# Mutating a nanobody against a DUF1330 domain-containing protein

The target, a DUF1330 domain-containing protein from Alphaproteobacteria: MAIIDYTRAALDAADSTLAEAGPVYMVNLVRYRDQAIYEATFEAASDLPPCSGREAYFQRYARAFQTIARGEDYSVFWVGNVRGVLVGVAGEAWDDIVIVRYASFATLRRILENPAYAEQAAPHRHAALADWKFMVTTQPELPR

The starting binder, a nanobody (VHH): EVQLVESGGGLVQAGGSLRLSCVASGITELAFFMAWYRQPPGNERDWVATIAGDSTNYADSVKGRFTVSRDNAKNTLYLQMNSLEPEDTATYYCWDFIRDIWGQGTLVTVSS

Backbone model:
């Protein structure tokens, strides 16, 4: 069974591993549902036409996220279409990798912990994604 | 059926300006992620600019000279091209990233 949501404990654990609040690069591996599936408790969905998971993610979730994160120091660092999993467990499949740079982990947490995120953005992500890996990374200084 | 149609191309002298339009039909709202690409004669298609909601990003070769914008009420994506150079000569395409559809293109020719 795929786990498609983070927990407060996971955010706290990741935060504790970051020695300094420099830029973080959040890696999103995503697999979309064929059709977006909204929970009945998200009443705003009754006004939305059916759409694919990909459209729910890149149209609906992205718009809500941008509104909530307005003024925060973040940017899309890289997007890639996954064309194949050359080494993985049987049946493993991913659609896209999306890497987003935040000025700090605190910047990300401020967005995710904003009540508006849970109310207005997260429902679109839940509707869109069949699977999700969400990893925090930092960029090391590489030899020249 | 969703269609993208570019217009506004033409012949212009170096240093001149053009404004390209990309009109989307068959949809109720313009895609959140859209881009402009160009294909110089005999070459591969090159990325020019991306717009994602309020955010824009540009290829180094056009940064400071080109501006991408949108008018959601008209379902139209724009590319304002200033200080045009002969190297900007290409067929310009708009791209709906979400639906993976392209327009047929509009030719821009920049003369010396």
């Amino acid at each position: 069974m795929a786990i498609i949501d983070y927990t407060r404990a996971a955010l706290d654990a990741a935060d504790s591993t970051l020695a300094e609040a420099g830029p973080v690069y959040m890696v999103n591996l995503v697999r979309y549902r064929d059709q977006a599936i909204y929970e009945a408790t998200f009443e705003a969905a009754s006004d939305l036409p059916p759409c694919s998971g990909r459209e729910a993610y890149f149209q609906r979730y992205a718009r809500a996220f941008q509104t909530i994160a307005r003024g925060e120091d973040y940017s899309v660092f890289w997007v890639g279409n996954v064309r194949g999993v050359l080494v993985g467990v049987a049946g493993e499949a991913w659609d896209d990798i999306v890497i987003v740079r935040y000025a700090s982990f605190a910047t990300l947490r401020r967005i995710l912990e904003n009540p508006a995120y849970a109310e207005q953005a997260a429902p679109h992500r839940h509707a869109a994604l069949a699977d999700w890996k969400f990893m925090v990374t930092t960029q090391p200084e590489l030899p020249r | 059926e969703v269609q993208l149609v570019e217009s506004g191309g033409g012949l212009v002298q170096a240093g001149g300006s053009l404004r390209l339009s990309c009109v989307a039909s068959g949809i109720t709202e313009l895609a959140f992620f859209m881009a402009w690409y160009r294909q110089p004669p005999g070459n591969e298609r090159d990325w020019v600019a991306t717009i994602a909601g309020d955010s824009t990003n540009y290829a180094d070769s056009v940064k400071g000279r080109f501006t991408v914008s949108r008018d959601n009420a008209k379902n139209t994506l724009y590319l304002q091209m200033n200080s045009l150079e002969p190297e900007d000569t290409a067929t310009y395409y708009c791209w709906d990233f979400i639906r993976d559809i392209w327009g047929q293109g509009t030719l821009v020719t920049v003369s010396s």

The site centres on a helical stretch of the target bearing R54, E55, F58, Q59, A62, R63 and Q66, with R70 in a loop and V76, V79, N81 and D96 in strands. Numbering is sequential along each chain rather than by an antibody scheme, and all mutations are in the binder. Every structure and outcome here is a prediction, with no affinity measurement behind it.

## E29->K + G53->D

In CDR1, E29 hydrogen-bonds to target Q59 and forms a salt bridge with target R63, while G53 in CDR2 grazes target Q66. Mutating both strongly disfavors predicted binding, and the starting design stays. No reliable pose emerges. Lysine probably repels R63, though the new aspartate may also contribute.

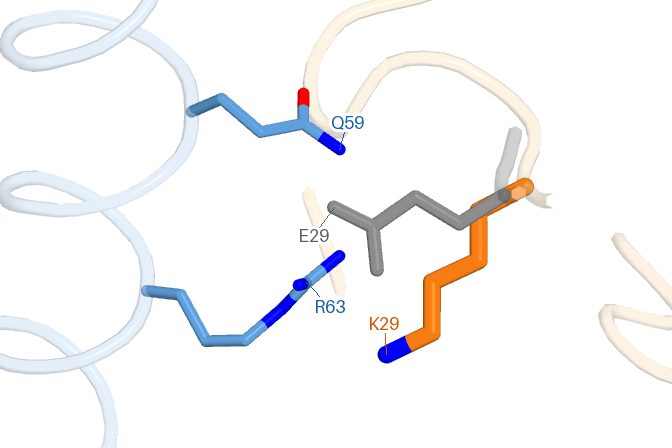
E29->K laid onto the earlier pose near target Q59 and R63, with the old side chain gray, the new one orange and target residues blue. Each close-up shows one of several predicted models, with close polar atoms joined by dashes; the discussion ignores those that don't recur across predictions.

## E29->D + I98->V + D100->R

E29 engages target Q59 and R63. In CDR3, I98 rests against target E55, F58 and Q59, and D100 has no steady partner. In this variant the modelled hold is stronger, making it the best design so far. D29 preserves both polar contacts, V98 gains a backbone hydrogen bond to target R54, and R100 lies against R54 despite their like charges. Binder L30, F33 and F97 newly reach target R63, V79 and N81 respectively, while a few other contacts lapse. The shorter side chains may let the loops settle closer, but no single mutation can be credited.

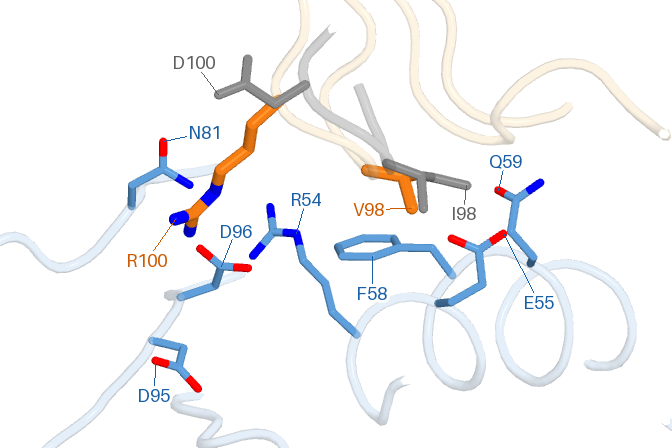
I98->V + D100->R near target R54, E55, F58 and Q59.

## D54->G + R99->Y

Binder D54 forms a salt bridge with target R70 and a backbone hydrogen bond with target Q66; R99 pairs with target E55. After these mutations, predicted affinity is much lower, and neither is kept. The binder has no convincing placement, plausibly because two salt bridges go at once.

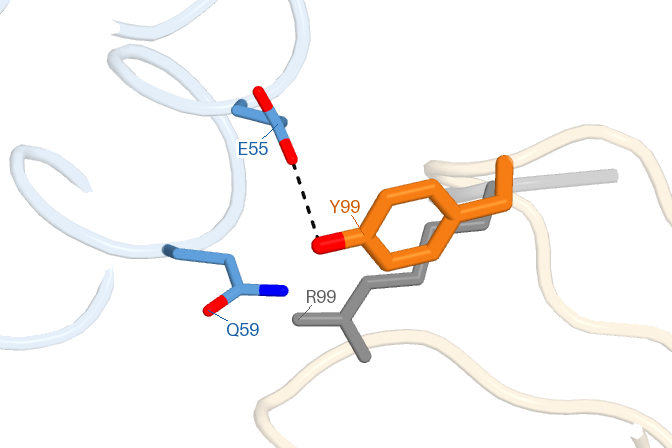
R99->Y near target E55 and Q59.

## F32->S + D54->L + N57->V

F32 in CDR1 lies against target A62, R63 and Q66, D54 pairs with target R70, and N57 hydrogen-bonds to the backbone of target V76. The combination heavily disfavors computed binding and is discarded. The pose is uncertain, perhaps because serine cannot fill the ring's space and the aliphatic replacements cannot make polar side-chain contacts.

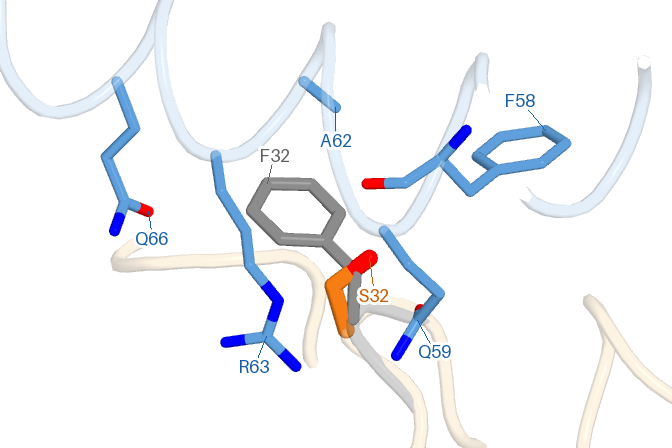
F32->S laid onto the earlier pose near target A62, R63 and Q66.

## F97->H + V98->N

F97 touches target F58, V79, N81 and D96, and V98 touches target F58 and Q59; both form backbone hydrogen bonds to target R54. The variant's predicted hold is far weaker, so it is dropped. No dependable complex is found. Making both positions polar together may leave F58 poorly covered.

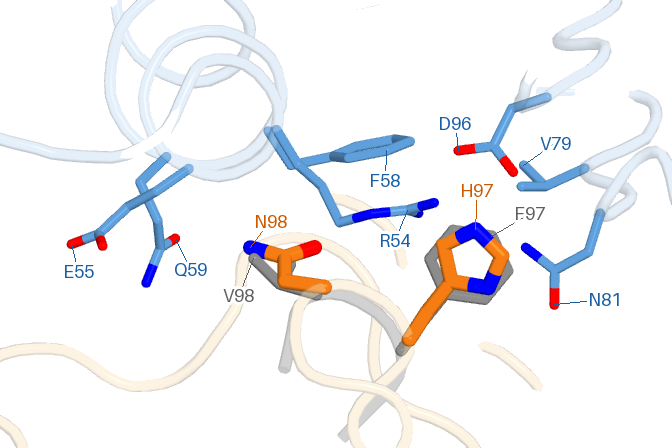
F97->H + V98->N near target R54, F58, Q59 and V79.

## F32->G + D54->G

F32 covers target A62, R63 and Q66, and D54 links to target Q66 and R70. With glycine at both, expected affinity is sharply lower, and the pair is set aside. No pose is trustworthy. Glycine removes the ring and the charge, and probably loosens both loops.

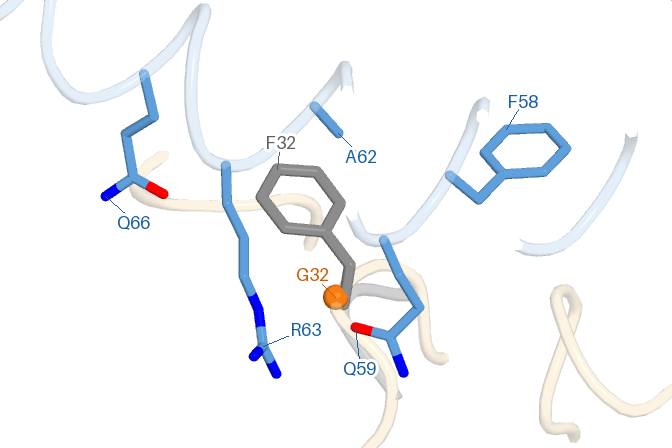
F32->G near target A62, R63 and Q66.

## A52->L + S55->G

Both CDR2 residues make only glancing contact, A52 with target Q66 and V76, and S55 with target S75 and V76. These mutations favor predicted binding and are carried forward. L52 packs against V76, G55 has no steady partner, and binder F32 now reaches target F58, although F97 leaves target V79. Added hydrophobic contact is a likely explanation, but glycine could also help the loop turn.

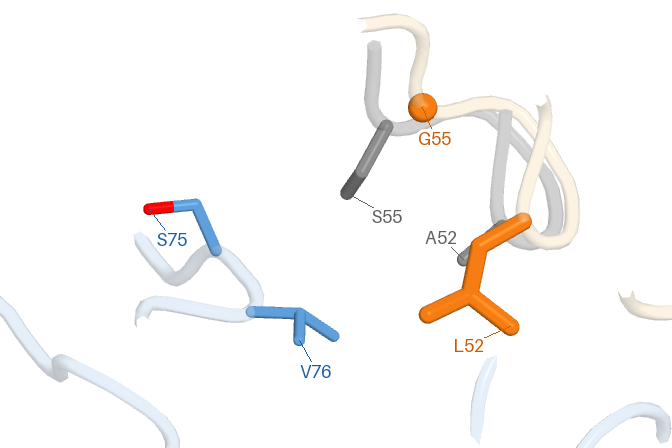
A52->L + S55->G near target S75 and V76.

## F32->E + R99->F

F32 spans target F58, A62, R63 and Q66, while R99 pairs with target E55. The modelled hold of this variant is much weaker, and the best design so far stands. Its placement is unresolved. Glutamate presumably suits the partly nonpolar patch poorly, even with R63 nearby, and phenylalanine cannot replace a salt bridge.

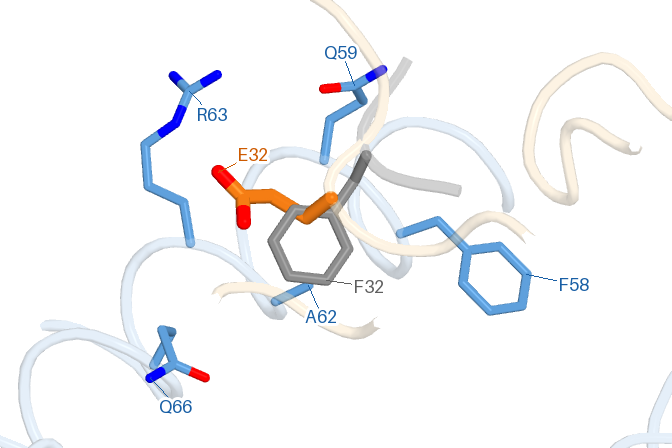
F32->E near target F58, A62, R63 and Q66.

## D29->E + L52->A + V98->I

Three positions return to their starting residues. Beforehand, D29 engages target Q59 and R63, L52 meets target V76, and V98 contacts target R54, E55 and F58. Predicted affinity is far lower afterwards, and the reversions are rejected. E29 keeps both polar contacts, but A52 only brushes V76, and backbone hydrogen bonds are lost from binder L30 to R63 and from positions 97 and 98 to R54. Even conservative changes in size seem able to unseat the loops.

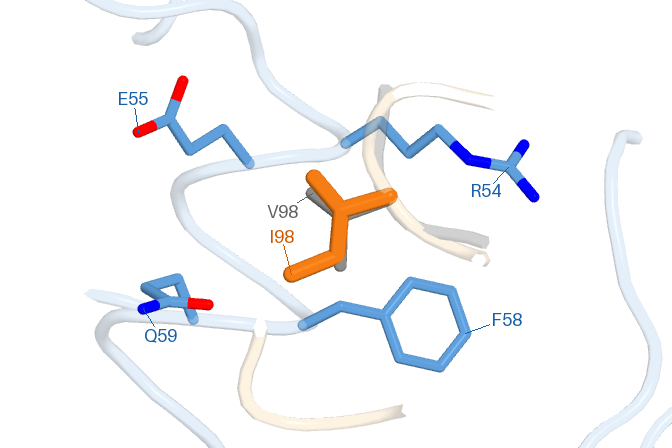
V98->I near target R54, E55, F58 and Q59.

## G53->R + D54->N

G53 skims target Q66, and D54 pairs with target R70. This mutation pair strongly disfavors modelled binding and is not retained. No credible pose results. Asparagine keeps the shape of aspartate without its charge, and the added arginine may crowd or repel this basic part of the target.

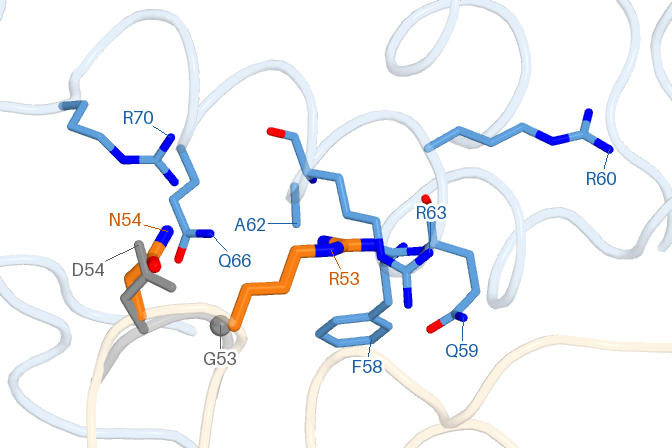
G53->R + D54->N laid onto the earlier pose near target R63, Q66 and R70.

## D54->E + F97->N

D54 contacts target Q66 and R70; F97 lies against target R54, F58 and N81, with a backbone hydrogen bond to R54. The predicted hold is stronger in this variant, which becomes the best design so far. E54 reproduces the aspartate's contacts. N97 gives up the ring's packing but adds a side-chain hydrogen bond to R54, a plausible source of the gain, although the two mutations are not separated.

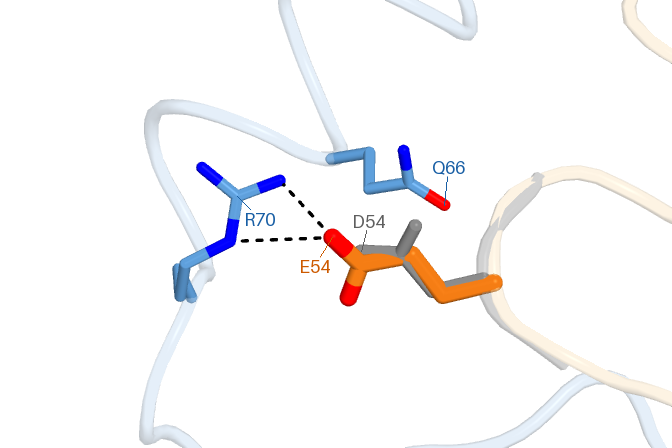
D54->E near target Q66 and R70.

## E54->D + N97->L

E54 engages target Q66 and R70, and N97 hydrogen-bonds to target R54. After the change, computed affinity is much lower, so E54 and N97 remain. D54 loses the salt bridge and scarcely reaches Q66, while L97 makes only marginal contact with R54. Since aspartate paired with R70 in earlier designs, leucine may be shifting the whole binder.

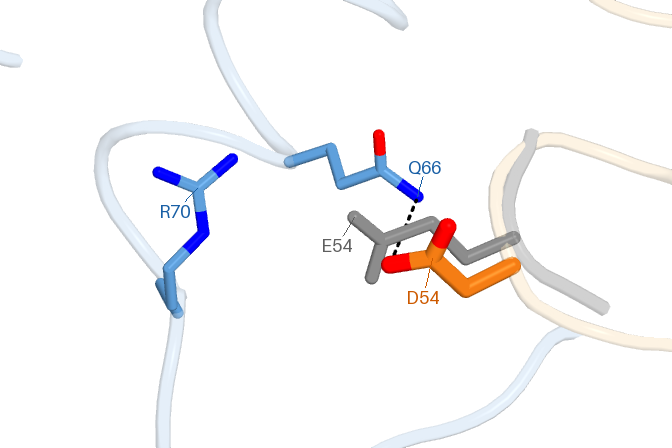
E54->D near target Q66 and R70.

## T28->P + E54->D

T28 in CDR1 has no steady target contact, whereas E54 meets target Q66 and R70. These mutations have a roughly neutral influence on predicted binding and are not adopted. P28 also lacks a partner, and D54 keeps the salt bridge while adding a hydrogen bond to Q66. Either acid apparently serves, which points to N97->L as the main liability in the preceding variant.

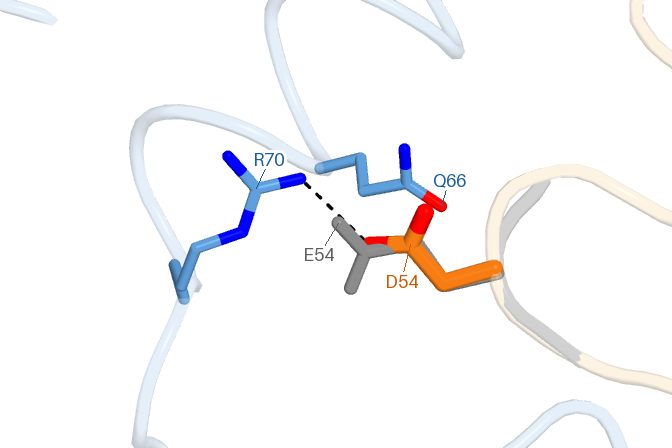
E54->D near target Q66 and R70.

## A31->Y + E54->Y

A31 lightly touches target Q59 and R63, and E54 pairs with target R70. The expected hold of the double-tyrosine variant is far weaker, and it is discarded. No well-defined pose remains. The salt bridge cannot form, and a large ring at position 31 may crowd the helix.

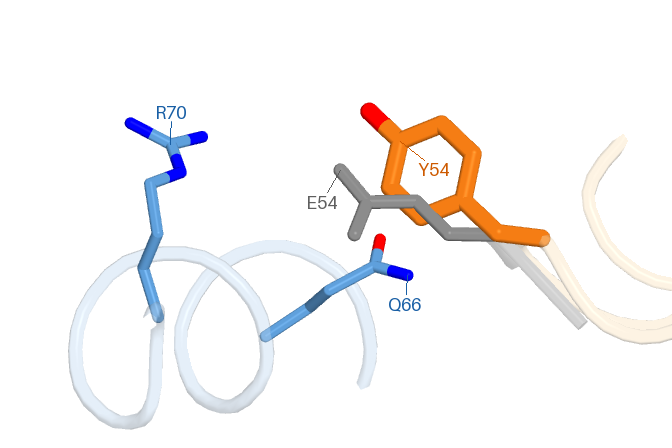
E54->Y near target Q66 and R70.

## L30->F + L52->M + R100->P

The L30 backbone hydrogen-bonds to target Q59 and R63, L52 meets target V76, and R100 sits near target R54. Predicted affinity is lower after these mutations, and none is kept. M52 still packs against V76, but F30 loses the bond to R63, P100 just grazes R54, and binder V98 loses its backbone bond to R54. The ring and the proline may each distort their loop.

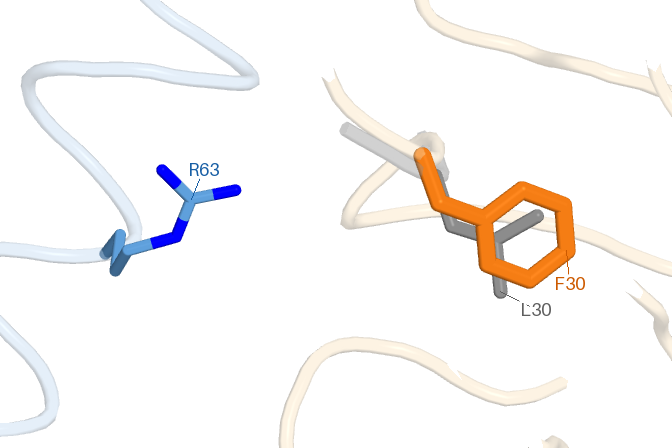
L30->F near target R63.

## D29->L + F32->Q + R100->L

D29 engages target Q59 and R63, F32 covers the helix from target F58 to Q66, and R100 neighbours target R54. Together the mutations greatly disfavor predicted binding and are rejected. L29 forfeits both polar contacts. Q32 hydrogen-bonds to R63 but abandons F58, A62 and Q66, and binder E54 also leaves Q66. Relieving the like-charge pairing with L100, which packs against R54, apparently cannot compensate.

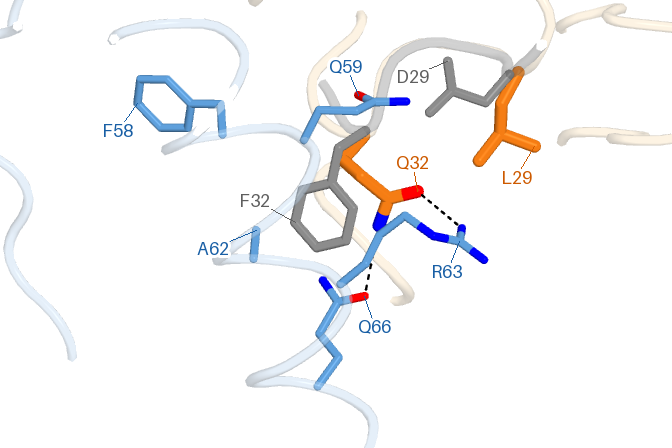
D29->L + F32->Q near target F58, Q59, A62, R63 and Q66.

## The final design and the preferences of the site

The best design overall carries E29->D + A52->L + D54->E + S55->G + F97->N + I98->V + D100->R. It is predicted to bind far better than the starting nanobody, with a confidently modelled interface.

Final sequence: EVQLVESGGGLVQAGGSLRLSCVASGITDLAFFMAWYRQPPGNERDWVATILGEGTNYADSVKGRFTVSRDNAKNTLYLQMNSLEPEDTATYYCWDNVRRIWGQGTLVTVSS

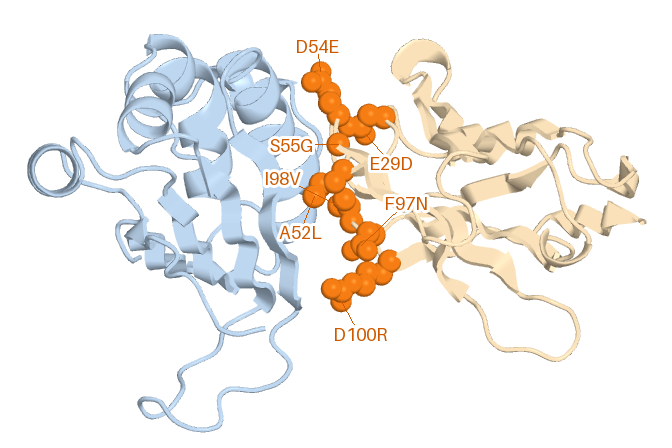
The final complex, with the target pale blue, the binder pale orange and side chains that differ from the start shown as orange spheres.

The predictions favor a binder that complements the target's charges: an acid at position 29, aspartate in the best design, for target R63; either acid at 54 for target R70; and arginine at 99 for target E55. They also favor F32 across the helix face, F33 and a compact V98 against target F58, and a larger aliphatic residue such as L52 on target V76. At 97 they lean toward asparagine, which hydrogen-bonds to target R54, while the L30 backbone holds target Q59 and R63. Binder R100 beside target R54, and binder framework R70 near target R63, are tolerated like-charge pairings whose benefit is unproven.

The changes to avoid are removing any of the three salt bridges, replacing F32 with a small or polar residue, placing leucine at 97, and adding bulk at 30, 31 or 53. Each appears only alongside other mutations, so these preferences are inferred from combinations rather than from single substitutions.